# Mutating a minibinder against a bacterial hemerythrin HHE domain protein

The residue that stands out at this site is a phenylalanine near the end of the target chain, ringed by side chains from two binder helices. The target is a bacterial hemerythrin HHE cation binding domain protein, and the design is a 90-residue minibinder.

Target sequence: MSAGQIPAGHEPVQSFADCHTGIVQVLNGLGELPALLASAHKAQAVAGQVDTFFQQVIVLHHREEEDDLFPAVLASATAGEERDEVERLIARLTSEHRQLEASFHRLLPAIEMIRHGALAPLDRADVAGLVREYLAHASFEEAIFLPKAHAILGRNSDHMAALGLSLHIRHASEDVRRRFGSV

Starting binder: VETPAERLRRRLENGEIDPDEVKRALFRYFDRLVDRLLRLYRRILRLRGDGDPDRARALFEQFLRLYKRFVRFHREMVEVLEEIERRRRR

Backbone model:
């Protein structure tokens, strides 16, 4: 038996100091928690806004374009080169609607979880890609298609008027159901 | 001539029909008008600009006449529905 030797490096007072270091690290985390919760609540709100916006605004907007606007522009276009160009533009915009809707639906499970306060992985590149693609879609439509649509429809006052009235009918129907259609 | 909404309001005021029956009838009329208008819209679009202009104008005038009935009915429908909700809040 080694006479009276205690392993070097054992120091009971240092154990208490090491314990305090661990306690302080945890307390620093506690001190950060209020700001992290504020960020988490903001993420919940943004996820809810995105989910509602997609379900109630984007999908309806795409439907109005495909069911009302695009057919009216196509019907008003002069046969030949103008109509062929309108057909190509409509086909592109419609394809982009499907791609954007599919991309959103891939993110939707995570967005729904975050909206309700759960932790869900949300890939930064997938989100940035969807945002960039939608902005490009909207910019192309505003810069190229809508000015052409306005010029073409302007030559057919009955189609322009019918489109405007059809949109009013659709919006009135949505309003009545929202205000009075619940049990 | 009395409109469908005016008839329903009169019957409601006379106790001949209850509020839930009025709401269902109003929505039935509203949905029928909407369906007819959207069918006419699609027919107008099928008449391309190089077709018979007299037929295109007649179809558009038919659409406008039905739209005017829709606007009147919609206004009257909302008035009746708002009255029903006011009575339920009493």
């Amino acid at each position: 038996m080694s006479a009276g030797q205690i392993p070097a490096g054992h120091e009971p007072v240092q154990s208490f100091a090491d314990c305090h270091t661990g306690i302080v690290q945890v307390l620093n985390g506690l001190g950060e928690l209020p700001a992290l919760l504020a960020s988490a609540h903001k993420a919940q709100a943004v996820a809810g806004q995105v989910d509602t916006f997609f379900q109630q605004v984007i999908v309806l907007h795409h439907r109005e374009e495909e069911d009302d606007l695009f057919p009216a522009v196509l019907a008003s276009a002069t046969a030949g080169e103008e109509r062929d160009e309108v057909e190509r533009l409509i086909a592109r915009l419609t394809s982009e609607h499907r791609q954007l809707e599919a991309s959103f639906h891939r993110l939707l499970p995570a967005i729904e979880m975050i909206r309700h306060g759960a932790l869900a992985p949300l890939d930064r590149a997938d989100v940035a890609g969807l945002v960039r693609e939608y902005l490009a879609h909207a910019s192309f439509e505003e810069a190229i298609f809508l000015p052409k649509a306005h010029a073409i429809l302007g030559r057919n006052s009955d189609h322009m008027a019918a489109l405007g009235l059809s949109l009013h009918i659709r919006h009135a129907s949505e309003d009545v159901r929202r205000r009075f259609g619940s049990v | 001539v009395e409109t469908p909404a005016e008839r329903l309001r009169r019957r409601l005021e006379n106790g001949e029909i209850d509020p839930d029956e009025v709401k269902r009838a109003l929505f039935r009329y509203f949905d029928r008008l909407v369906d007819r208008l959207l069918r006419l819209y699609r027919r107008i679009l099928r008449l391309r600009g190089d077709g018979d202009p007299d037929r295109a104008r007649a179809l558009f005038e038919q659409f406008l006449r039905l739209y005017k009935r829709f606007v009147r009915f919609h206004r009257e429908m909302v008035e009746v529905l708002e009255e029903i909700e006011r009575r339920r809040r009493r």

Every structure and change in binding here is predicted, not measured. Mutations are always on the binder, and "the parent" means the best design so far.

## Round 1: L45->M

Binder L45, on helix 2, rests against target P71, A72, A75 and H159. With L45->M, predicted affinity increases, and this becomes the parent. Methionine keeps all four partners, and its flexibility may improve the fit. Binder R48 also reaches target L74, while binder D50 and R57 gain salt bridges to target R83 and D158.

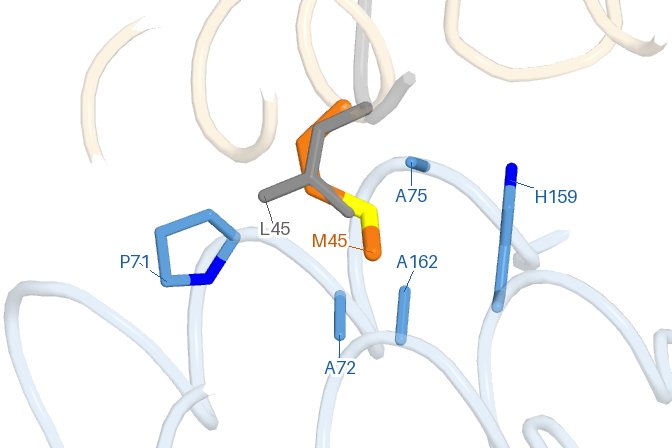
L45->M, with the old side chain gray, the new one orange, and target P71, A72, A75 and H159 blue. Only one of the repeated predictions is pictured each time, with dashes for its possible hydrogen bonds; only those that persist from model to model count as bonds in the text.

## Round 2: F30->H, M45->Y, F60->T

Binder F30 touches target S173 and V176, M45 occupies the P71 patch, and F60 covers target D158, A161 and A162. The computed verdict is strongly detrimental. H30 loses V176, Y45 loses P71 despite a new hydrogen bond to the H159 backbone, and T60 has no lasting contact. Lost nonpolar packing is the likely cause, though no single mutation can be blamed.

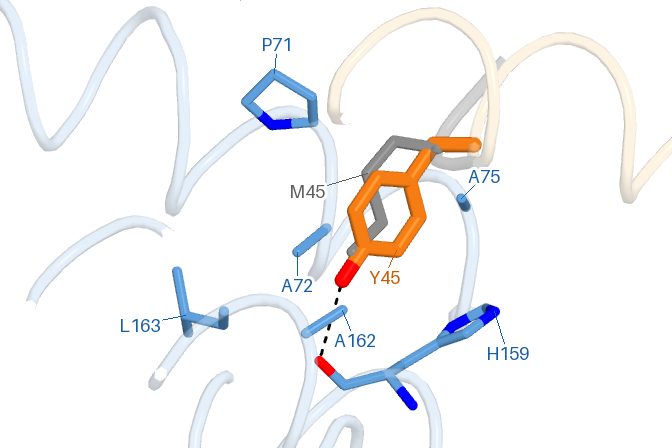
M45->Y among target P71, A72, A75 and H159.

## Round 3: I44->T, M45->L, R48->G

Binder I44 grazes target H159, M45 fills its patch, and R48 contacts target L74, A75, R83 and E87. In silico, the combination should leave affinity about the same, so the parent stays. L45 keeps the patch, while T44 and G48 only brush H159. Undoing round 1 has no apparent cost here, so the effects may offset one another.

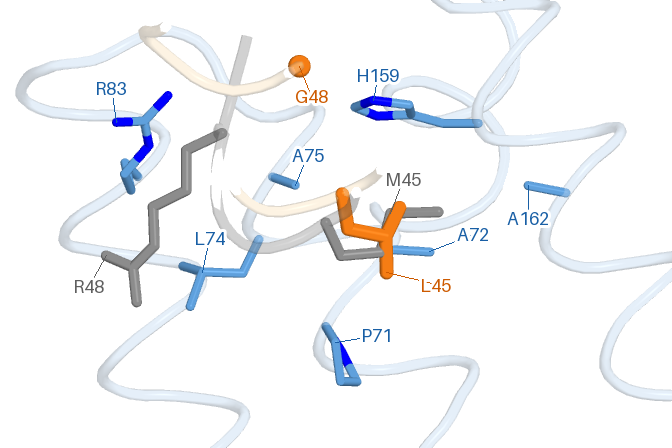
M45->L and R48->G near target P71, L74, A75, R83 and H159.

## Round 4: G49->Y

Binder G49 makes only glancing contact with target A75 and H159. G49->Y loosens the predicted grip. The ring lies against target L74 and R83 and hydrogen-bonds to E87, but binder R48 loses L74 and binder D50 loses its salt bridge. Tyrosine may be competing with its neighbours for this surface.

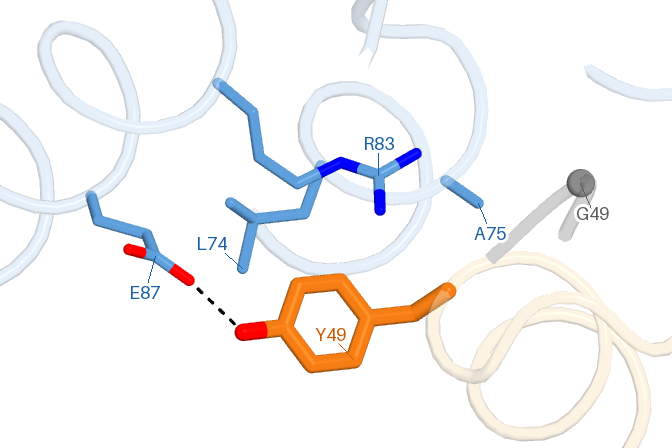
G49->Y beside target L74, R83 and E87, with the old binder overlaid on the new pose.

## Round 5: M77->V

Binder M77, on helix 3, just reaches target V176. The M77->V mutant is expected to bind much as the parent does, and is not kept. Valine has no steady contact, suggesting that the original touch contributes little.

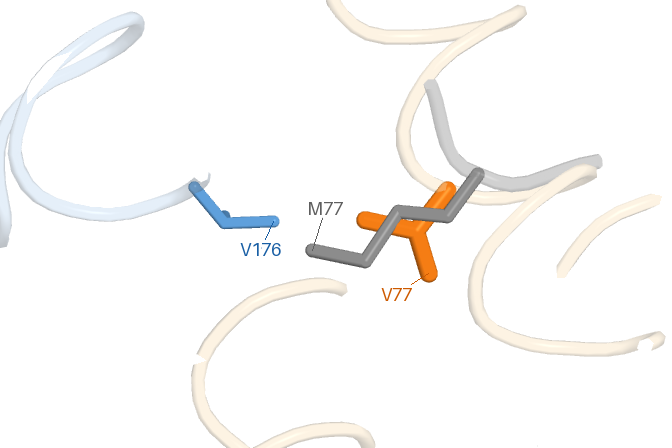
M77->V near target V176.

## Round 6: L38->E

Binder L38, on helix 2, leans on target R170. With L38->E, predicted affinity decreases. Glutamate loses that contact and forms no salt bridge. Leucine probably uses the arginine's hydrocarbon stem, and an opposite charge nearby does not guarantee a pairing.

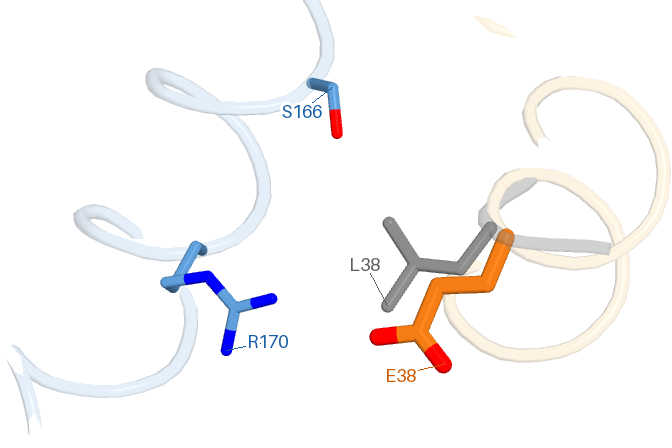
L38->E near target S166 and R170.

## Round 7: E85->D

Binder E85, late in helix 3, lies against target F180. The computed verdict on E85->D is inconsequential, and the parent stays. Aspartate still reaches the ring, so the extra methylene seems unnecessary.

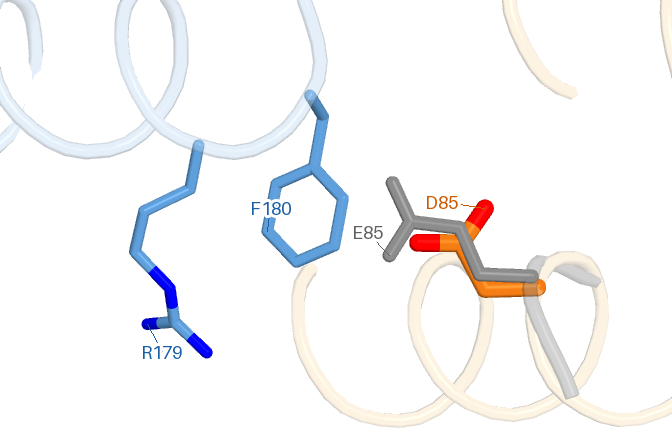
E85->D beside target R179 and F180.

## Round 8: L38->I, F70->A, E85->I

Binder L38 touches target R170, F70 spans target I169 and A172, and E85 meets target F180. In silico, this set should hardly alter affinity, and it is not carried forward. Both isoleucines keep their partners, while A70 retains only I169. Binder F30 picks up I169 as V34 and Y67 lose it, so repacking may help absorb the missing ring.

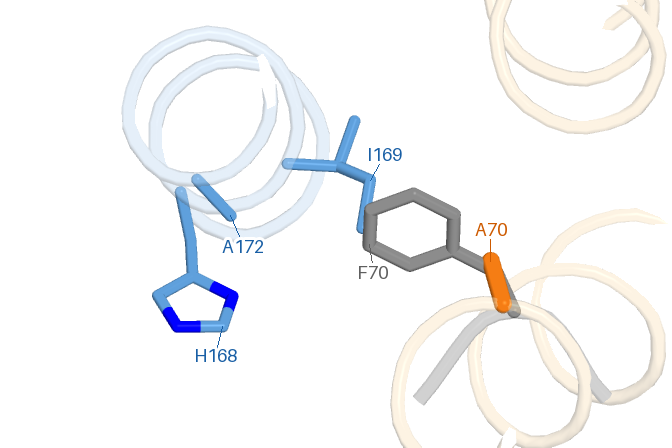
F70->A opposite target H168, I169 and A172.

## Round 9: G49->K

Binder G49 skims target A75 and H159. G49->K loosens the modelled grip sharply. Lysine settles against A75, but binder Y41 loses target L163, R48 loses target L74, and D50 loses its bridge to target R83. Crowding and extra positive charge near these arginines are plausible causes.

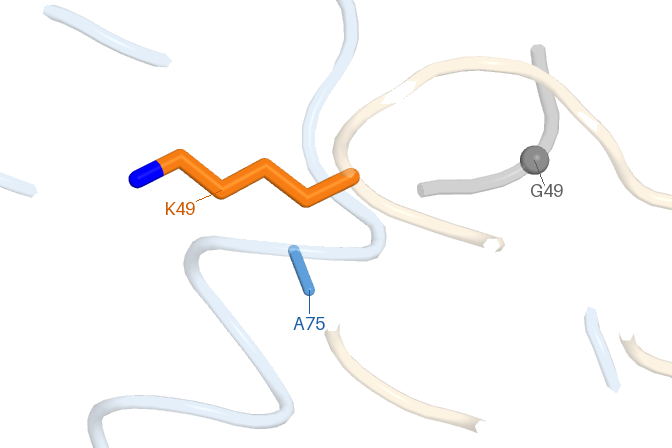
G49->K beside target A75, with the old binder overlaid on the new pose.

## Round 10: R24->K, M45->Q, F60->M

Binder R24 touches target V183, M45 holds the P71 patch, and F60 covers target D158, A161 and A162. This mutant is predicted to bind less avidly than the parent. K24 and M60 keep their partners, but Q45 retains only A72, and binder L38, R48 and D50 also lose contacts. A polar amide on a mostly nonpolar patch is the natural suspect, although it is not tested alone.

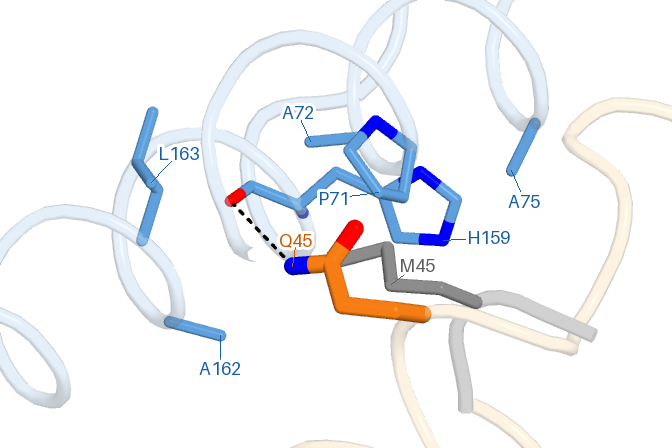
M45->Q among target P71, A72, A75 and H159.

## Round 11: D31->E

Binder D31, on helix 2, forms a salt bridge with target R177. With D31->E, predicted affinity roughly matches the parent's, so D31 stays. The bridge survives, probably because arginine is flexible enough to meet either acid.

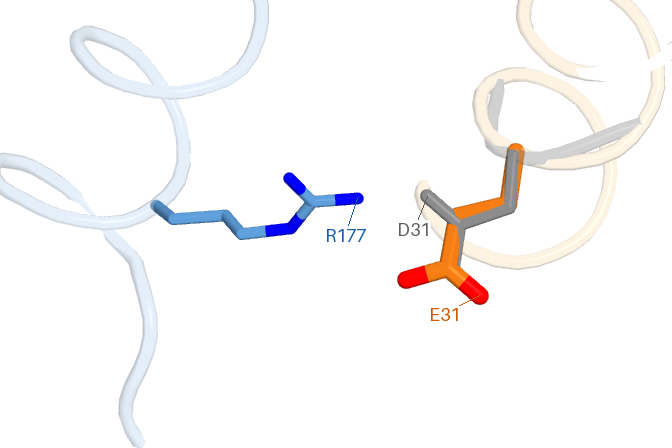
D31->E facing target R177.

## Round 12: Y41->H

Binder Y41, on helix 2, nestles among target D68, A162, L163 and S166 and hydrogen-bonds to the D68 backbone. The computed verdict on Y41->H is detrimental. Histidine keeps those neighbours but loses the bond, and binder M45 slips off target P71 and A75. The shorter side chain probably cannot span the gap.

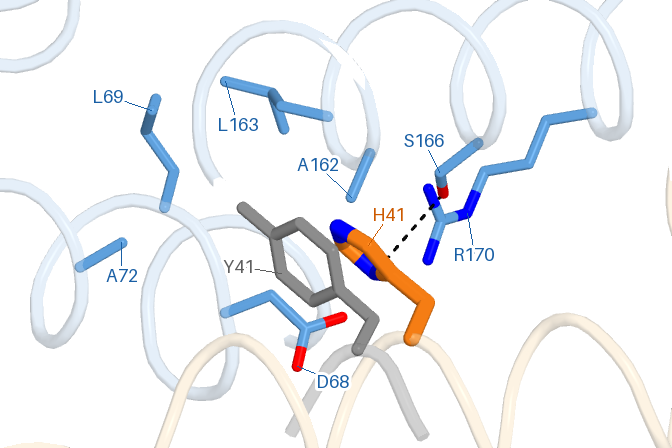
Y41->H among target D68, A162, L163 and S166.

## Round 13: Y41->F

Y41->F removes only the hydroxyl from the binder tyrosine that bonds to target D68. In silico, it should lower affinity. The ring keeps its packing partners, but the hydrogen bond goes, as does binder D50's salt bridge. Together with round 12, this suggests that the hydroxyl matters beyond aromatic packing.

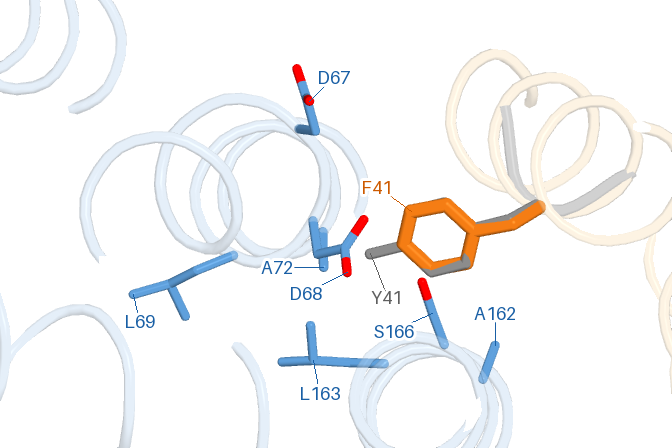
Y41->F among target D68, A162, L163 and S166.

## Round 14: A56->S

Binder A56, on helix 3, has no persistent target contact. A56->S tightens the predicted grip and joins the parent. Serine has no steady partner on the target either, so the contacts do not explain the gain.

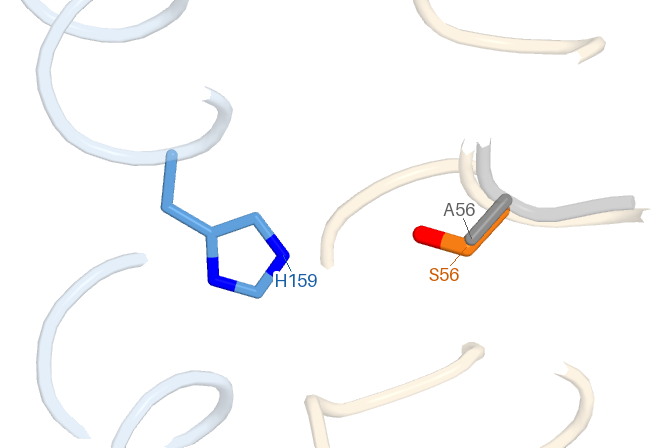
A56->S with target H159.

## Round 15: G49->Y

In the S56 parent, binder G49 still only grazes target A75 and H159. The G49->Y mutant is expected to bind less avidly than this parent. Tyrosine makes its round 4 contacts plus a backbone hydrogen bond with target R83, while binder R48 loses its packing on target L74 and R83. Again the two side chains appear to compete.

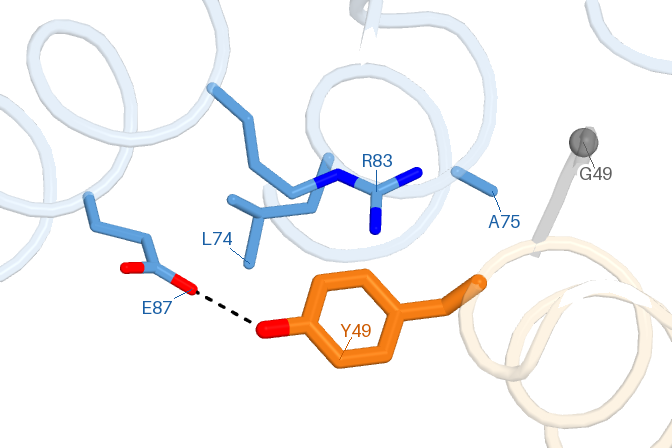
G49->Y near target L74, A75, R83 and E87, with the old binder overlaid on the new pose.

## Round 16: R48->G, G49->Y, E83->L

Binder R48 lies across target L74, A75 and the like-charged R83, and pairs with E87. Binder G49 skims target A75 and H159, while binder E83 has no steady target contact. With all three mutations, predicted affinity increases, giving a new parent.

Y49 makes the same contacts as in round 15, G48 touches only lightly, L83 stays off the target, and D50 loses its bridge. Removing the arginine plausibly makes room for tyrosine, though a contribution from L83 cannot be excluded.

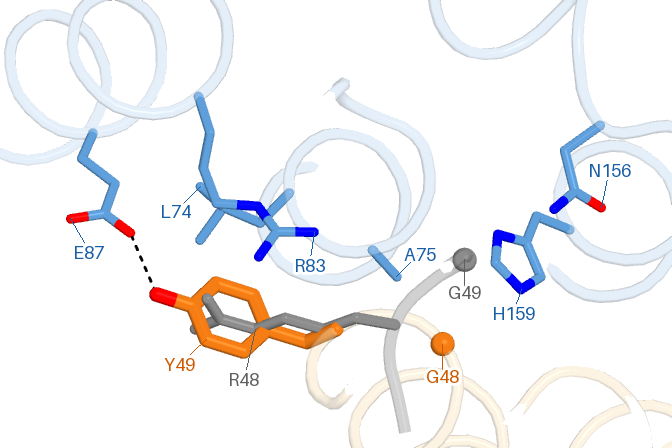
R48->G and G49->Y beside target L74, A75, R83 and E87.

## Round 17: E82->S

Binder E82, on helix 3, pairs with target R179 and touches F180. The computed verdict on E82->S is inconsequential, so E82 stays. Serine loses the salt bridge and scarcely reaches the ring. The bridge may be too exposed to water to add much.

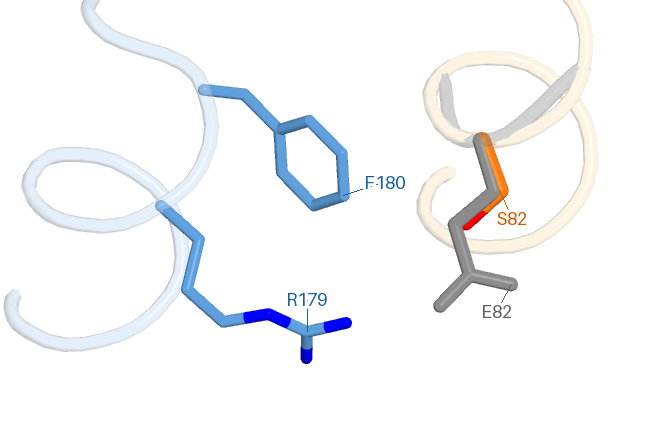
E82->S near target R179 and F180.

## Round 18: I44->K, S56->V, F63->M

Binder I44 and S56 brush target H159, while F63 covers target A162, L165 and I169. In silico, these mutations should lower affinity. K44 gains a hydrogen bond to H159 and contact with A162, V56 still only brushes H159, and M63 keeps just L165. Lost ring packing or the loss of serine could be responsible, but the effects are not separated.

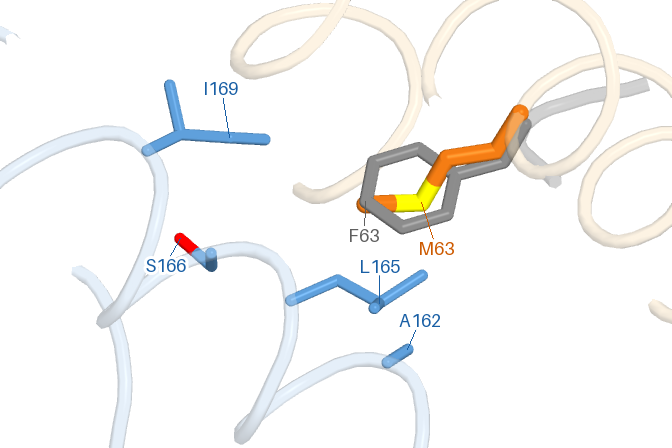
F63->M opposite target A162, L165 and I169.

## What this target wants

The best design comes from round 16. It carries L45->M, R48->G, G49->Y, A56->S and E83->L, and is predicted to bind far better than the start, with a confidently modelled interface.

Final binder: VETPAERLRRRLENGEIDPDEVKRALFRYFDRLVDRLLRLYRRIMRLGYDGDPDRSRALFEQFLRLYKRFVRFHREMVEVLELIERRRRR

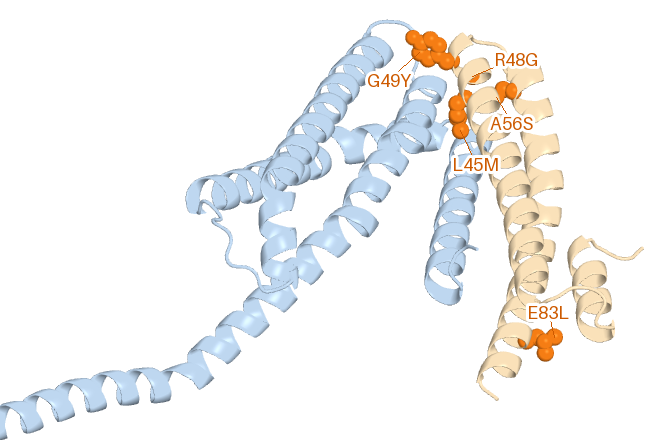
The final complex, with the target pale blue, the binder pale orange, and side chains that differ from the start as orange spheres.

On binder helix 2, the predictions favor tyrosine at 41 bonding to the target's D68 backbone, methionine at 45 on the P71 patch, and an aliphatic residue at 38 against target R170. Tyrosine at 49 is favored only in the design that also has G48 and L83.

On helix 3, they favor serine at 56, for reasons unclear, and probably the phenylalanines at 60 and 63 around target A162, although those are only changed in combination. Binder F27 covers target V176, R177 and F180 but is untested. Either acid serves at binder 31, and positions 77, 82 and 85 tolerate the substitutions tried.

The predictions argue against glutamate at binder 38, losing the hydroxyl at 41, and a large side chain at 49 while R48 remains. Less certainly, they also discourage tyrosine or glutamine at 45.